Scientist: The surface our binder covers is a stretch of loops and short strands on a pentapeptide repeat-containing protein from Actinomycetota, with a tryptophan among many charged and polar residues.

The target sequence is MLDPATRQVADHDLLDLDVLEVADGDLLADWTFERCRFAGADLPGLVTHRVTFSACEFTNTDLAGSRHDGSAFTNCRFPGANLATASFSGCKLTGTDLSGARLLALEVDGGDWSWTNLRQCDLSGRSLGGVRLAHADLDAADLSDADLSGADLSDANLRHADLSGADLRGARIDRAVFDDAVLTGTRIDLGIAVALARARGAEVDPTA

The starting 79-residue minibinder is MLSLEEFLEWLKGGRMVAFENKEGEVYNVSFYSTGDEDVFKVALIEPEDPDPESEELNEDEVKEFYDELVEEGFEPERL

Here is the predicted structure of the unmutated complex.
């Protein structure tokens, strides 16, 4: 179904956005895409504003340099997608699989990245402060020198993650798994230090 | 489609599973263990929900959840 009057598209394969009659190409505002496939679509520099992508596939989609403000990519998949230099501001990516995407120089400003698959992704040096990453799969991700200050990493899988030089101060790490993570030079506060010790089974004596 | 045995094995390996139906409704499942306690975290992921609540299930409960969702037309997939 494609309904321009309500800006809703469902169950479509889209190689570009011309069929949506969006003037001037790359700007989308207030559209909803459900179960759409953008396989091989050429969308570099796409600008979205309050667009919702639900259960969409971006197989081999070129989204290099795209900018997304207040948009949602919920339960989406990006195998082979190019998100190099893309930016996501205040976006929701819950349930989305980014493990097969190119994320070079990705910019993130706030938003909800809970339940994302970021396994083995290169996120080194990224600014992720305050981002909600609850339940994220960050197994073997490169988070070296990343700013994770104030991030919500509750229930996240950080097994084998490289957190060297990362900033975890003020982060929430309840039930996060750090097995085999590299913590060399990782910046922590006392709250994080206590949480890490308790995660390893230590009893912390508050009266000491 | 992941069998029940494959579903449990994938989760216990530290991965996630998504149950999706034809309408695009999705439940995500993850697994947490410290070696002494196995907990399965389940959440319905909706575009308009800014903070989806997770529910904690033990192994018997997650097996029942698997059966119920498969009967309702959801397909489990490795995430």
């Amino acid at each position: 179904m494609l309904d321009p009057a309500t800006r809703q598209v469902a169950d479509h394969d889209l190689l570009d956005l011309d069929v949506l009659e969006v003037a001037d190409g790359d700007l989308l505002a207030d559209w909803t895409f459900e179960r759409c496939r953008f396989a091989g679509a050429d969308l570099p520099g796409l600008v979205t504003h309050r667009v919702t992508f639900s259960a969409c596939e971006f197989t081999n989609t070129d989204l290099a340099g795209s900018r997304h403000d207040g948009s949602a990519f919920t339960n989406c998949r990006f195998p082979g997608a190019n998100l190099a230099t893309a930016s996501f501001s205040g976006c929701k990516l819950t349930g989305t699989d980014l493990s097969g995407a190119r994320l070079l120089a990705l910019e993130v400003d706030g938003g909800d990245w809970s339940w994302t698959n970021l396994r083995q992704c290169d996120l080194s040096g990224r600014s992720l402060g305050g981002v909600r990453l609850a339940h994220a799969d960050l197994d073997a991700a490169d988070l070296s020198d990343a700013d994770l200050s104030g991030a919500d990493l509750s229930d996240a899988n950080l097994r084998h993650a490289d957190l060297s030089g990362a900033d975890l101060r003020g982060a929430r790490i309840d039930r996060a798994v750090f097995d085999d993570a590299v913590l060399t030079g990782t910046r922590i506060d006392l709250g994080i230090a206590v949480a890490l010790a308790r995660a390893r089974g230590a009893e912390v004596d508050p009266t000491a | 489609m992941l069998s029940l045995e494959e579903f449990l094995e994938w989760l216990k390996g530290g991965r996630m599973v998504a149950f999706e139906n034809k309408e695009g409704e999705v439940y995500n499942v993850s697994f947490y263990s410290t070696g002494d306690e196995d907990v399965f975290k389940v959440a319905l992921i909706e575009p308009e929900d800014p903070d989806p609540e997770s529910e904690e299930l033990n192994e018997d409960e997650v097996k029942e959840f698997y059966d119920e969702l498969v009967e309702e037309g959801f397909e489990p997939e490795r995430l």

Colleague: Every structure and outcome here is computed rather than measured, reflecting how a prediction rates each variant's interface.

Scientist: The binder's C-terminal L79 rests on target D97 and makes a backbone hydrogen bond to target R119. Would L79M give a stronger or weaker binder?

Colleague: Stronger, as predicted, so it becomes the baseline, our best design so far. M79 lies against target G95 and N117, with a backbone bond to the latter, though binder R15 loses its salt bridge to target D139. The flexible chain probably fits better here.

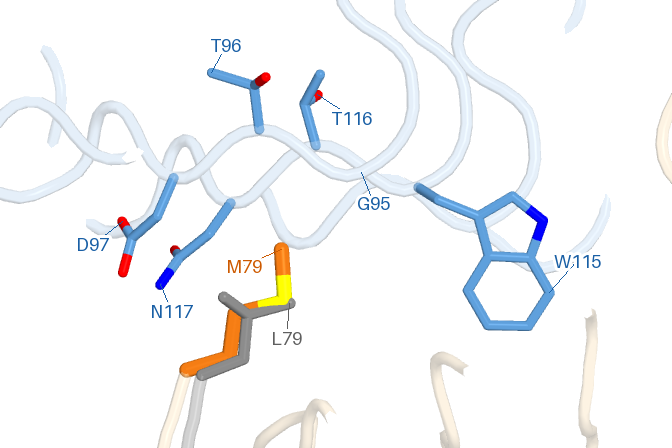
L79M near target G95, D97 and N117, with the old side chain gray, the new one orange and target residues blue. Throughout, dashed lines are the polar contacts of just the one model drawn; only those that persist from model to model count as bonds in the text.

Scientist: Binder loop residue R15 leans on target R119, another positive charge. Does R15M compromise recognition?

Colleague: Yes, severely in the prediction, and no reliable pose emerges. Arginine's charge may suit the nearby target aspartates enough to outweigh the repulsion.

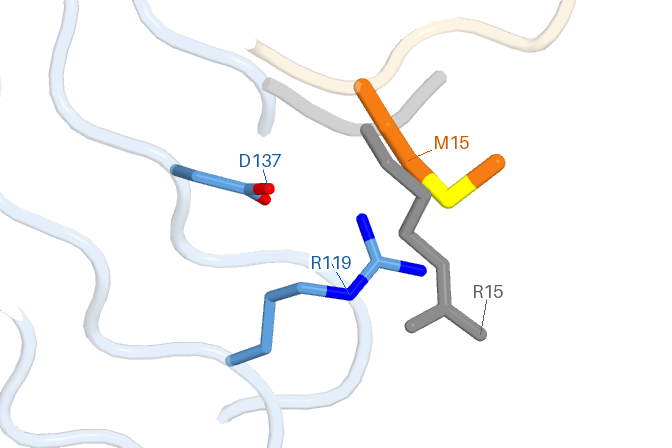
R15M beside target R119 and D137.

Scientist: Binder M79 touches target G95 and N117. Does M79I tighten or loosen the modelled complex?

Colleague: It loosens it, leaving the placement uncertain. Branching next to the backbone may fit less well than leucine or methionine.

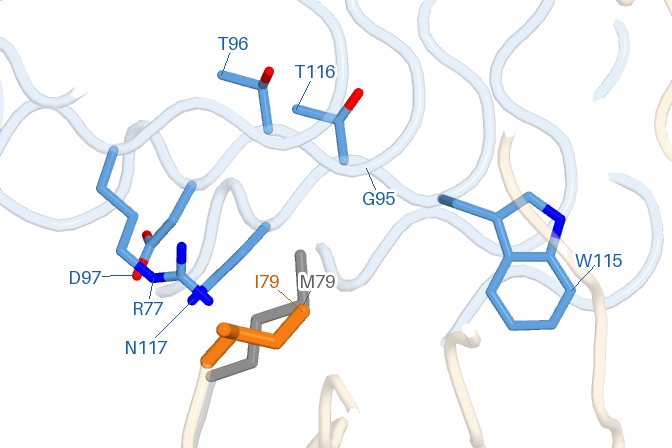
M79I near target G95, D97 and N117.

Scientist: The binder's loop residue E23 has a backbone bond to target R35, and its second-strand Y32 touches target R175 and V177. How does E23F+Y32F affect the favourability of binding?

Colleague: It is predicted to stay about level, so the baseline stands. These contacts persist, apparently needing neither glutamate's charge nor tyrosine's hydroxyl.

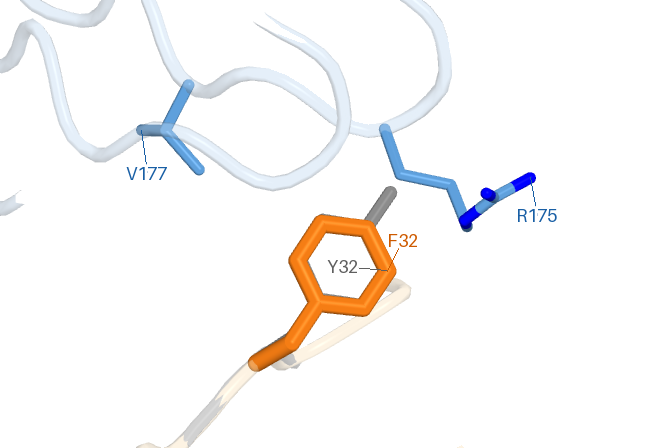
Y32F beside target R175 and V177.

Scientist: On that strand, binder S30 just grazes target W115 and H135. Is S30Y a downgrade?

Colleague: Yes, a large predicted downgrade, without a dependable pose. There is probably too little room for a ring.

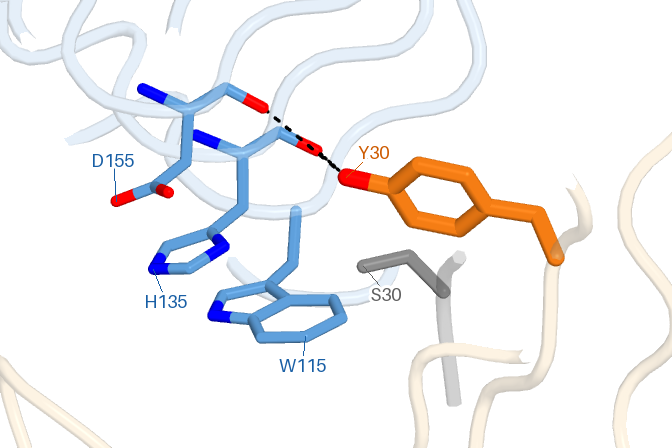
S30Y near target W115, H135 and D155.

Scientist: Back to binder R15, against target R119. True or false: R15Q would boost affinity.

Colleague: False; predicted affinity falls sharply, and the docking is uncertain. Both polar and greasy neutral replacements fail, suggesting the positive charge matters.

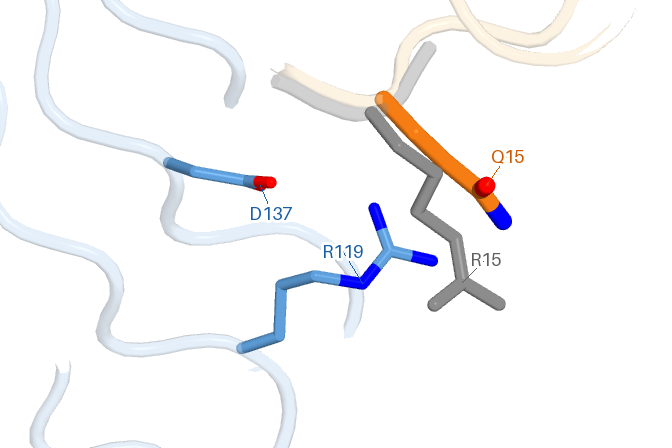
R15Q beside target R119 and D137.

Scientist: Binder loop residue I45 nestles against target N75, T94 and W115, with a backbone bond to N75. Would I45Y bind more strongly or weakly?

Colleague: Far more weakly, by prediction, with no convincing arrangement. Tyrosine may be too bulky for this niche.

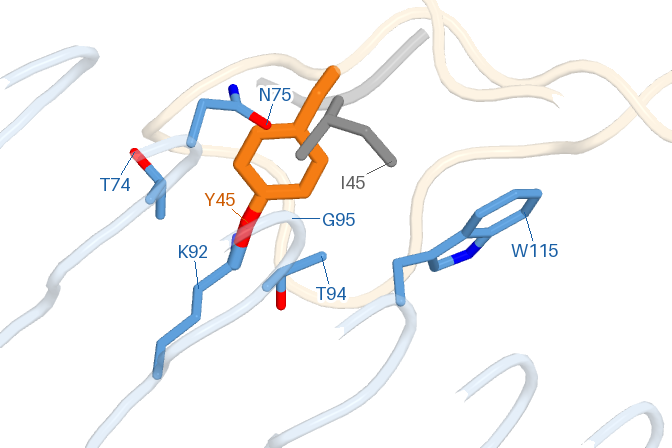
I45Y among target N75, T94 and W115.

Scientist: N28, on the binder's second strand, touches target W115. Does N28K compromise recognition?

Colleague: No, predicted recognition barely changes, and the mutation isn't kept. Lysine retains that contact and bonds to target G95's backbone, but binder M16 loses its packing and M79 its backbone bond with target N117, perhaps cancelling the gain.

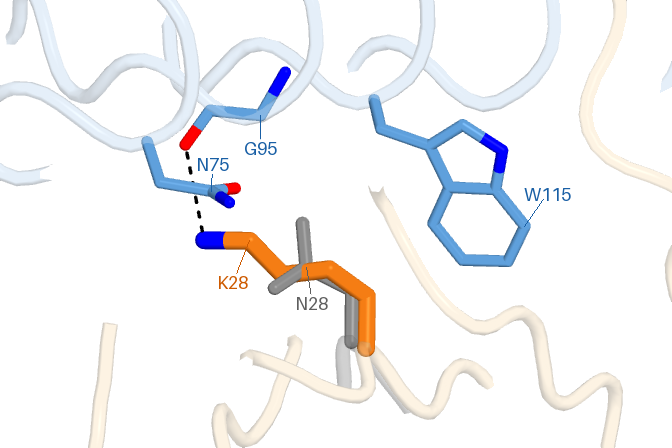
N28K near target N75, G95 and W115.

Scientist: The binder's loop residue M16 touches target W115 and N117, while its first-strand E20 forms a salt bridge with target R77. Does M16R+E20R tighten or loosen the complex?

Colleague: It tightens the modelled complex, and both mutations join the baseline. R16 bonds to the backbone of target H135 and D155 and touches D137. R20 bonds to target N75's backbone and lies against R77 despite their like charges. Binder P52 also meets target W115, while some contacts elsewhere lapse. Arginine's reach to backbone oxygens may explain the gain, but neither mutation can be credited alone.

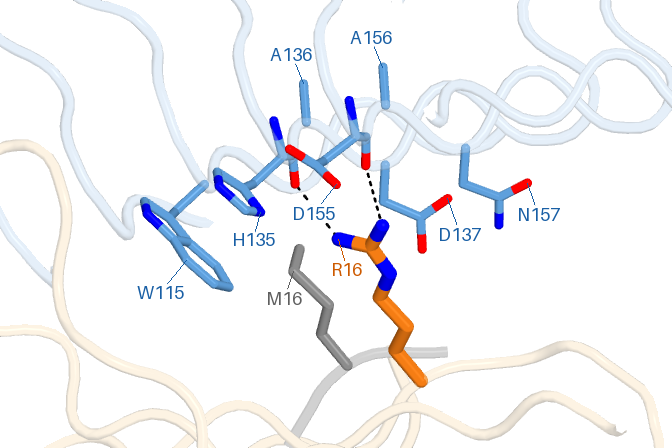
M16R near target H135, D137 and D155.

Scientist: With binder R20 now contacting target N75 and R77, how does R20D affect the favourability of binding?

Colleague: It drops steeply in the prediction, leaving no trustworthy pose. Aspartate complements target R77 in charge, but is probably too short and cannot donate arginine's hydrogen bond.

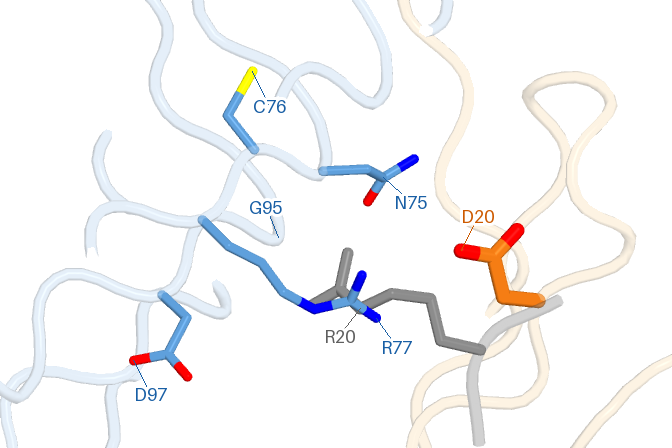
R20D near target N75, R77 and D97.

Scientist: E77, on the binder's fifth strand, forms a salt bridge with target R77. Is E77Y a downgrade?

Colleague: No, a predicted lateral move, and it isn't adopted. Tyrosine rests against that arginine, and among other shifts binder R20 gains a salt bridge to target E57, possibly compensating.

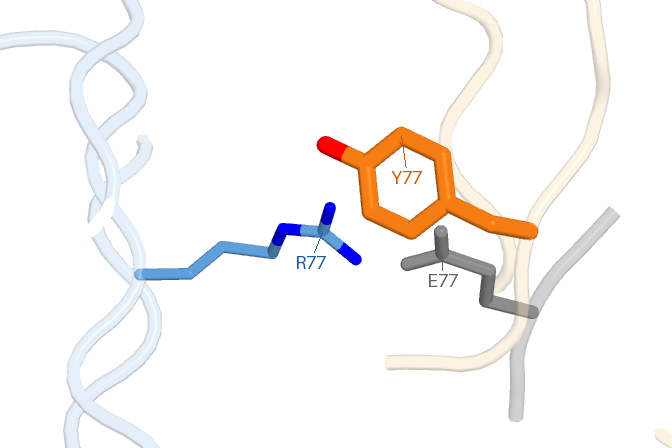
E77Y beside target R77.

Scientist: A43, on the binder's third strand, touches target W115. True or false: A43Q would boost affinity.

Colleague: False; computed affinity stays about level, so alanine remains. Glutamine adds a hydrogen bond to the tryptophan, but contacts elsewhere come and go, seemingly leaving no net benefit.

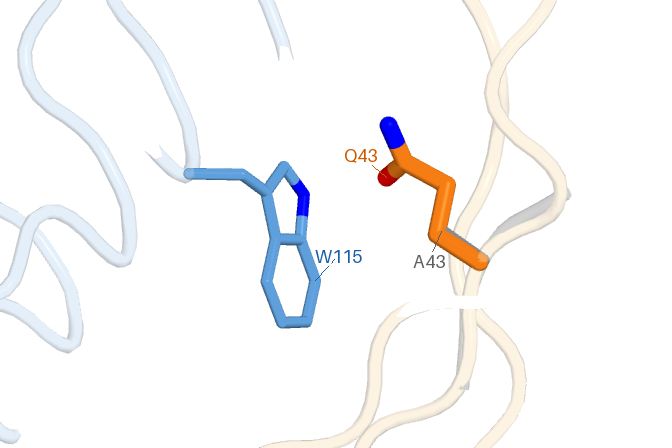
A43Q beside target W115, with the old binder laid onto the new pose.

Scientist: Binder N28 still sits against target W115. Would N28D make a stronger or weaker binder?

Colleague: A much weaker one is predicted, with its position unresolved. The shape hardly changes, so burying negative charge against the ring is the likely cost.

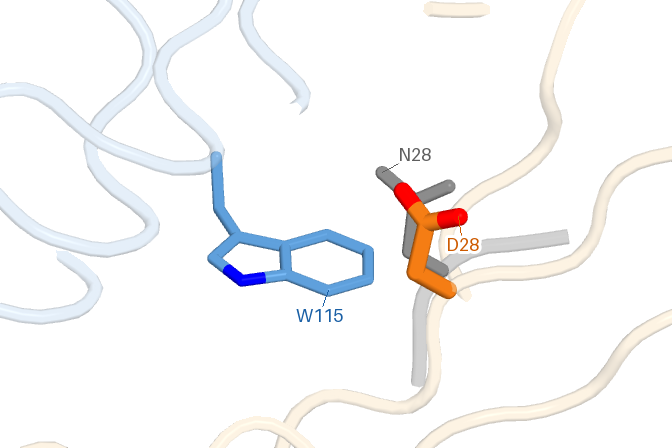
N28D beside target W115.

Scientist: The binder's second-strand V26 touches target N75, and its I45 touches target N75, T94 and W115. Does V26N+I45Q compromise recognition?

Colleague: Yes, predicted recognition suffers greatly. N26 hydrogen-bonds to target N75 and Q45 to target T94, but position 45 loses its other partners. New polar bonds probably cannot repay the lost packing, though this trial doesn't separate the mutations.

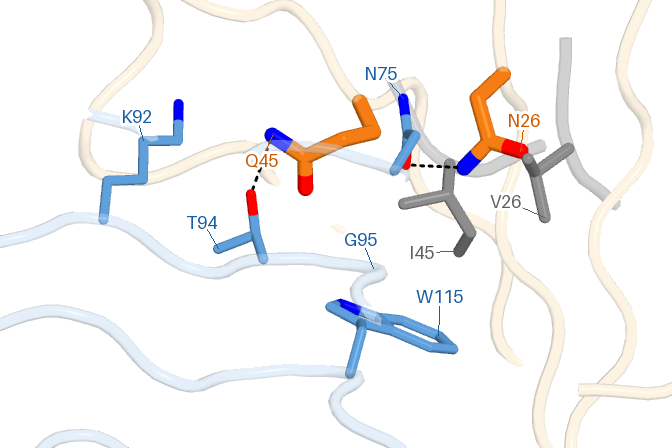
V26N+I45Q near target N75, T94 and W115.

Scientist: Binder loop residue D51 forms a salt bridge with target R132. Does D51W tighten or loosen the modelled complex?

Colleague: It loosens it. Tryptophan lies against the arginine, but the salt bridge goes, as does binder P50's backbone bond to the same residue. Charge pairing seems worth more here than bulk.

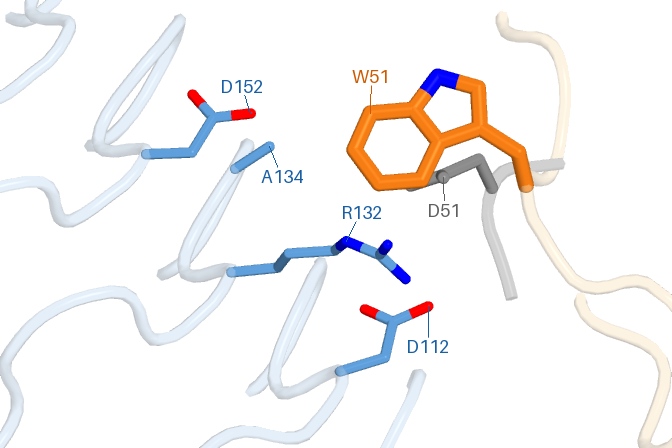
D51W near target D112 and R132, with the old binder laid onto the new pose.

Scientist: Consider binder N28 against target W115 again. How does N28M affect the favourability of binding?

Colleague: It rises greatly in the prediction, making this the baseline. Methionine keeps the contact, and its nonpolar chain probably suits the ring better than asparagine, lysine or aspartate. Some packing elsewhere is lost, but binder R15 gains salt bridges to target D137 and D139, and binder G14 regains a backbone bond to target N157.

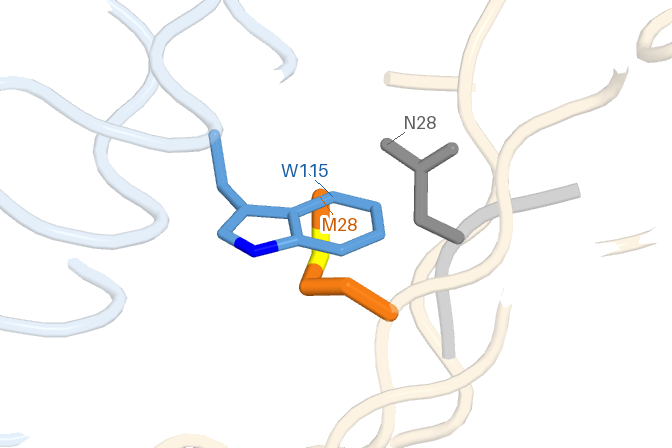
N28M beside target W115.

Scientist: Binder loop residue E46 makes a backbone bond to target K92. Should E46L count as a downgrade?

Colleague: Yes, a predicted downgrade. That bond survives, but amid other rearrangements binder R15 loses its salt bridges and binder R16 its bond to target D155. The local contacts don't explain why.

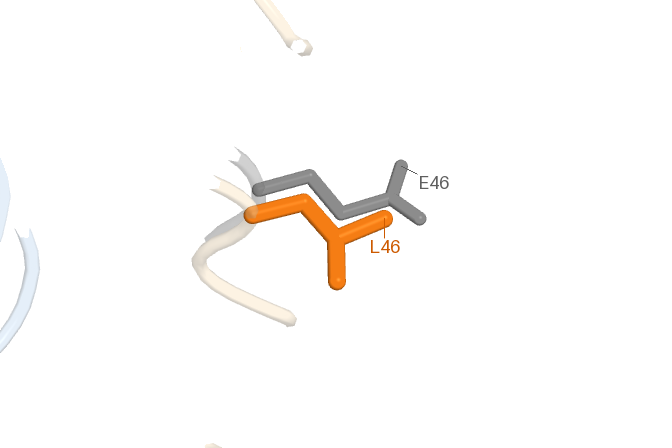
E46L, with no target residue close enough to be drawn.

Scientist: Which design is best overall?

Colleague: The one carrying M16R+E20R+N28M+L79M, predicted to bind far better than the start, with a confidently modelled interface.

Its sequence is MLSLEEFLEWLKGGRRVAFRNKEGEVYMVSFYSTGDEDVFKVALIEPEDPDPESEELNEDEVKEFYDELVEEGFEPERM

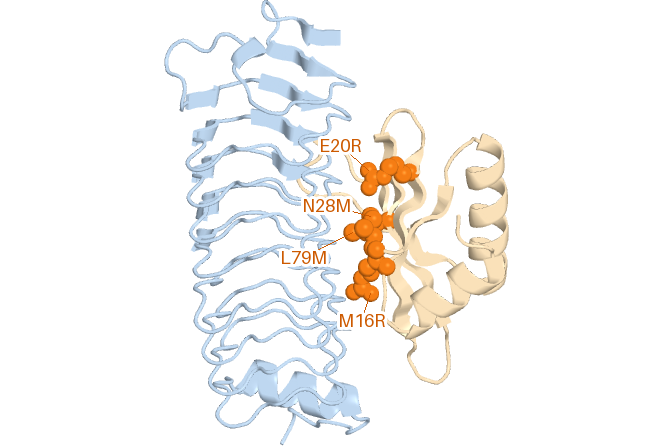
The final complex, with the target pale blue, the binder pale orange and the changed side chains as orange spheres.

Scientist: So what does this target want from a binder?

Colleague: The predictions favor close packing around target W115, supplied by the binder's nonpolar M28, A43 and I45 and its small S30. Around that, they favor arginines: binder R15 pairing with target D137 and D139, and binder R16 and R20, introduced together, reaching the target backbone. Binder position 51 prefers an acid facing target R132, and position 79 a flexible methionine, which ends up contacting target D97 and R119.

Binder positions 23, 32, 43 and 77 tolerate the replacements tried. The predictions argue against bulky rings at binder 30, 45 or 51, aspartate at 20 or 28, a neutral residue at 15, isoleucine at 79, leucine at 46, and making 26 and 45 polar together.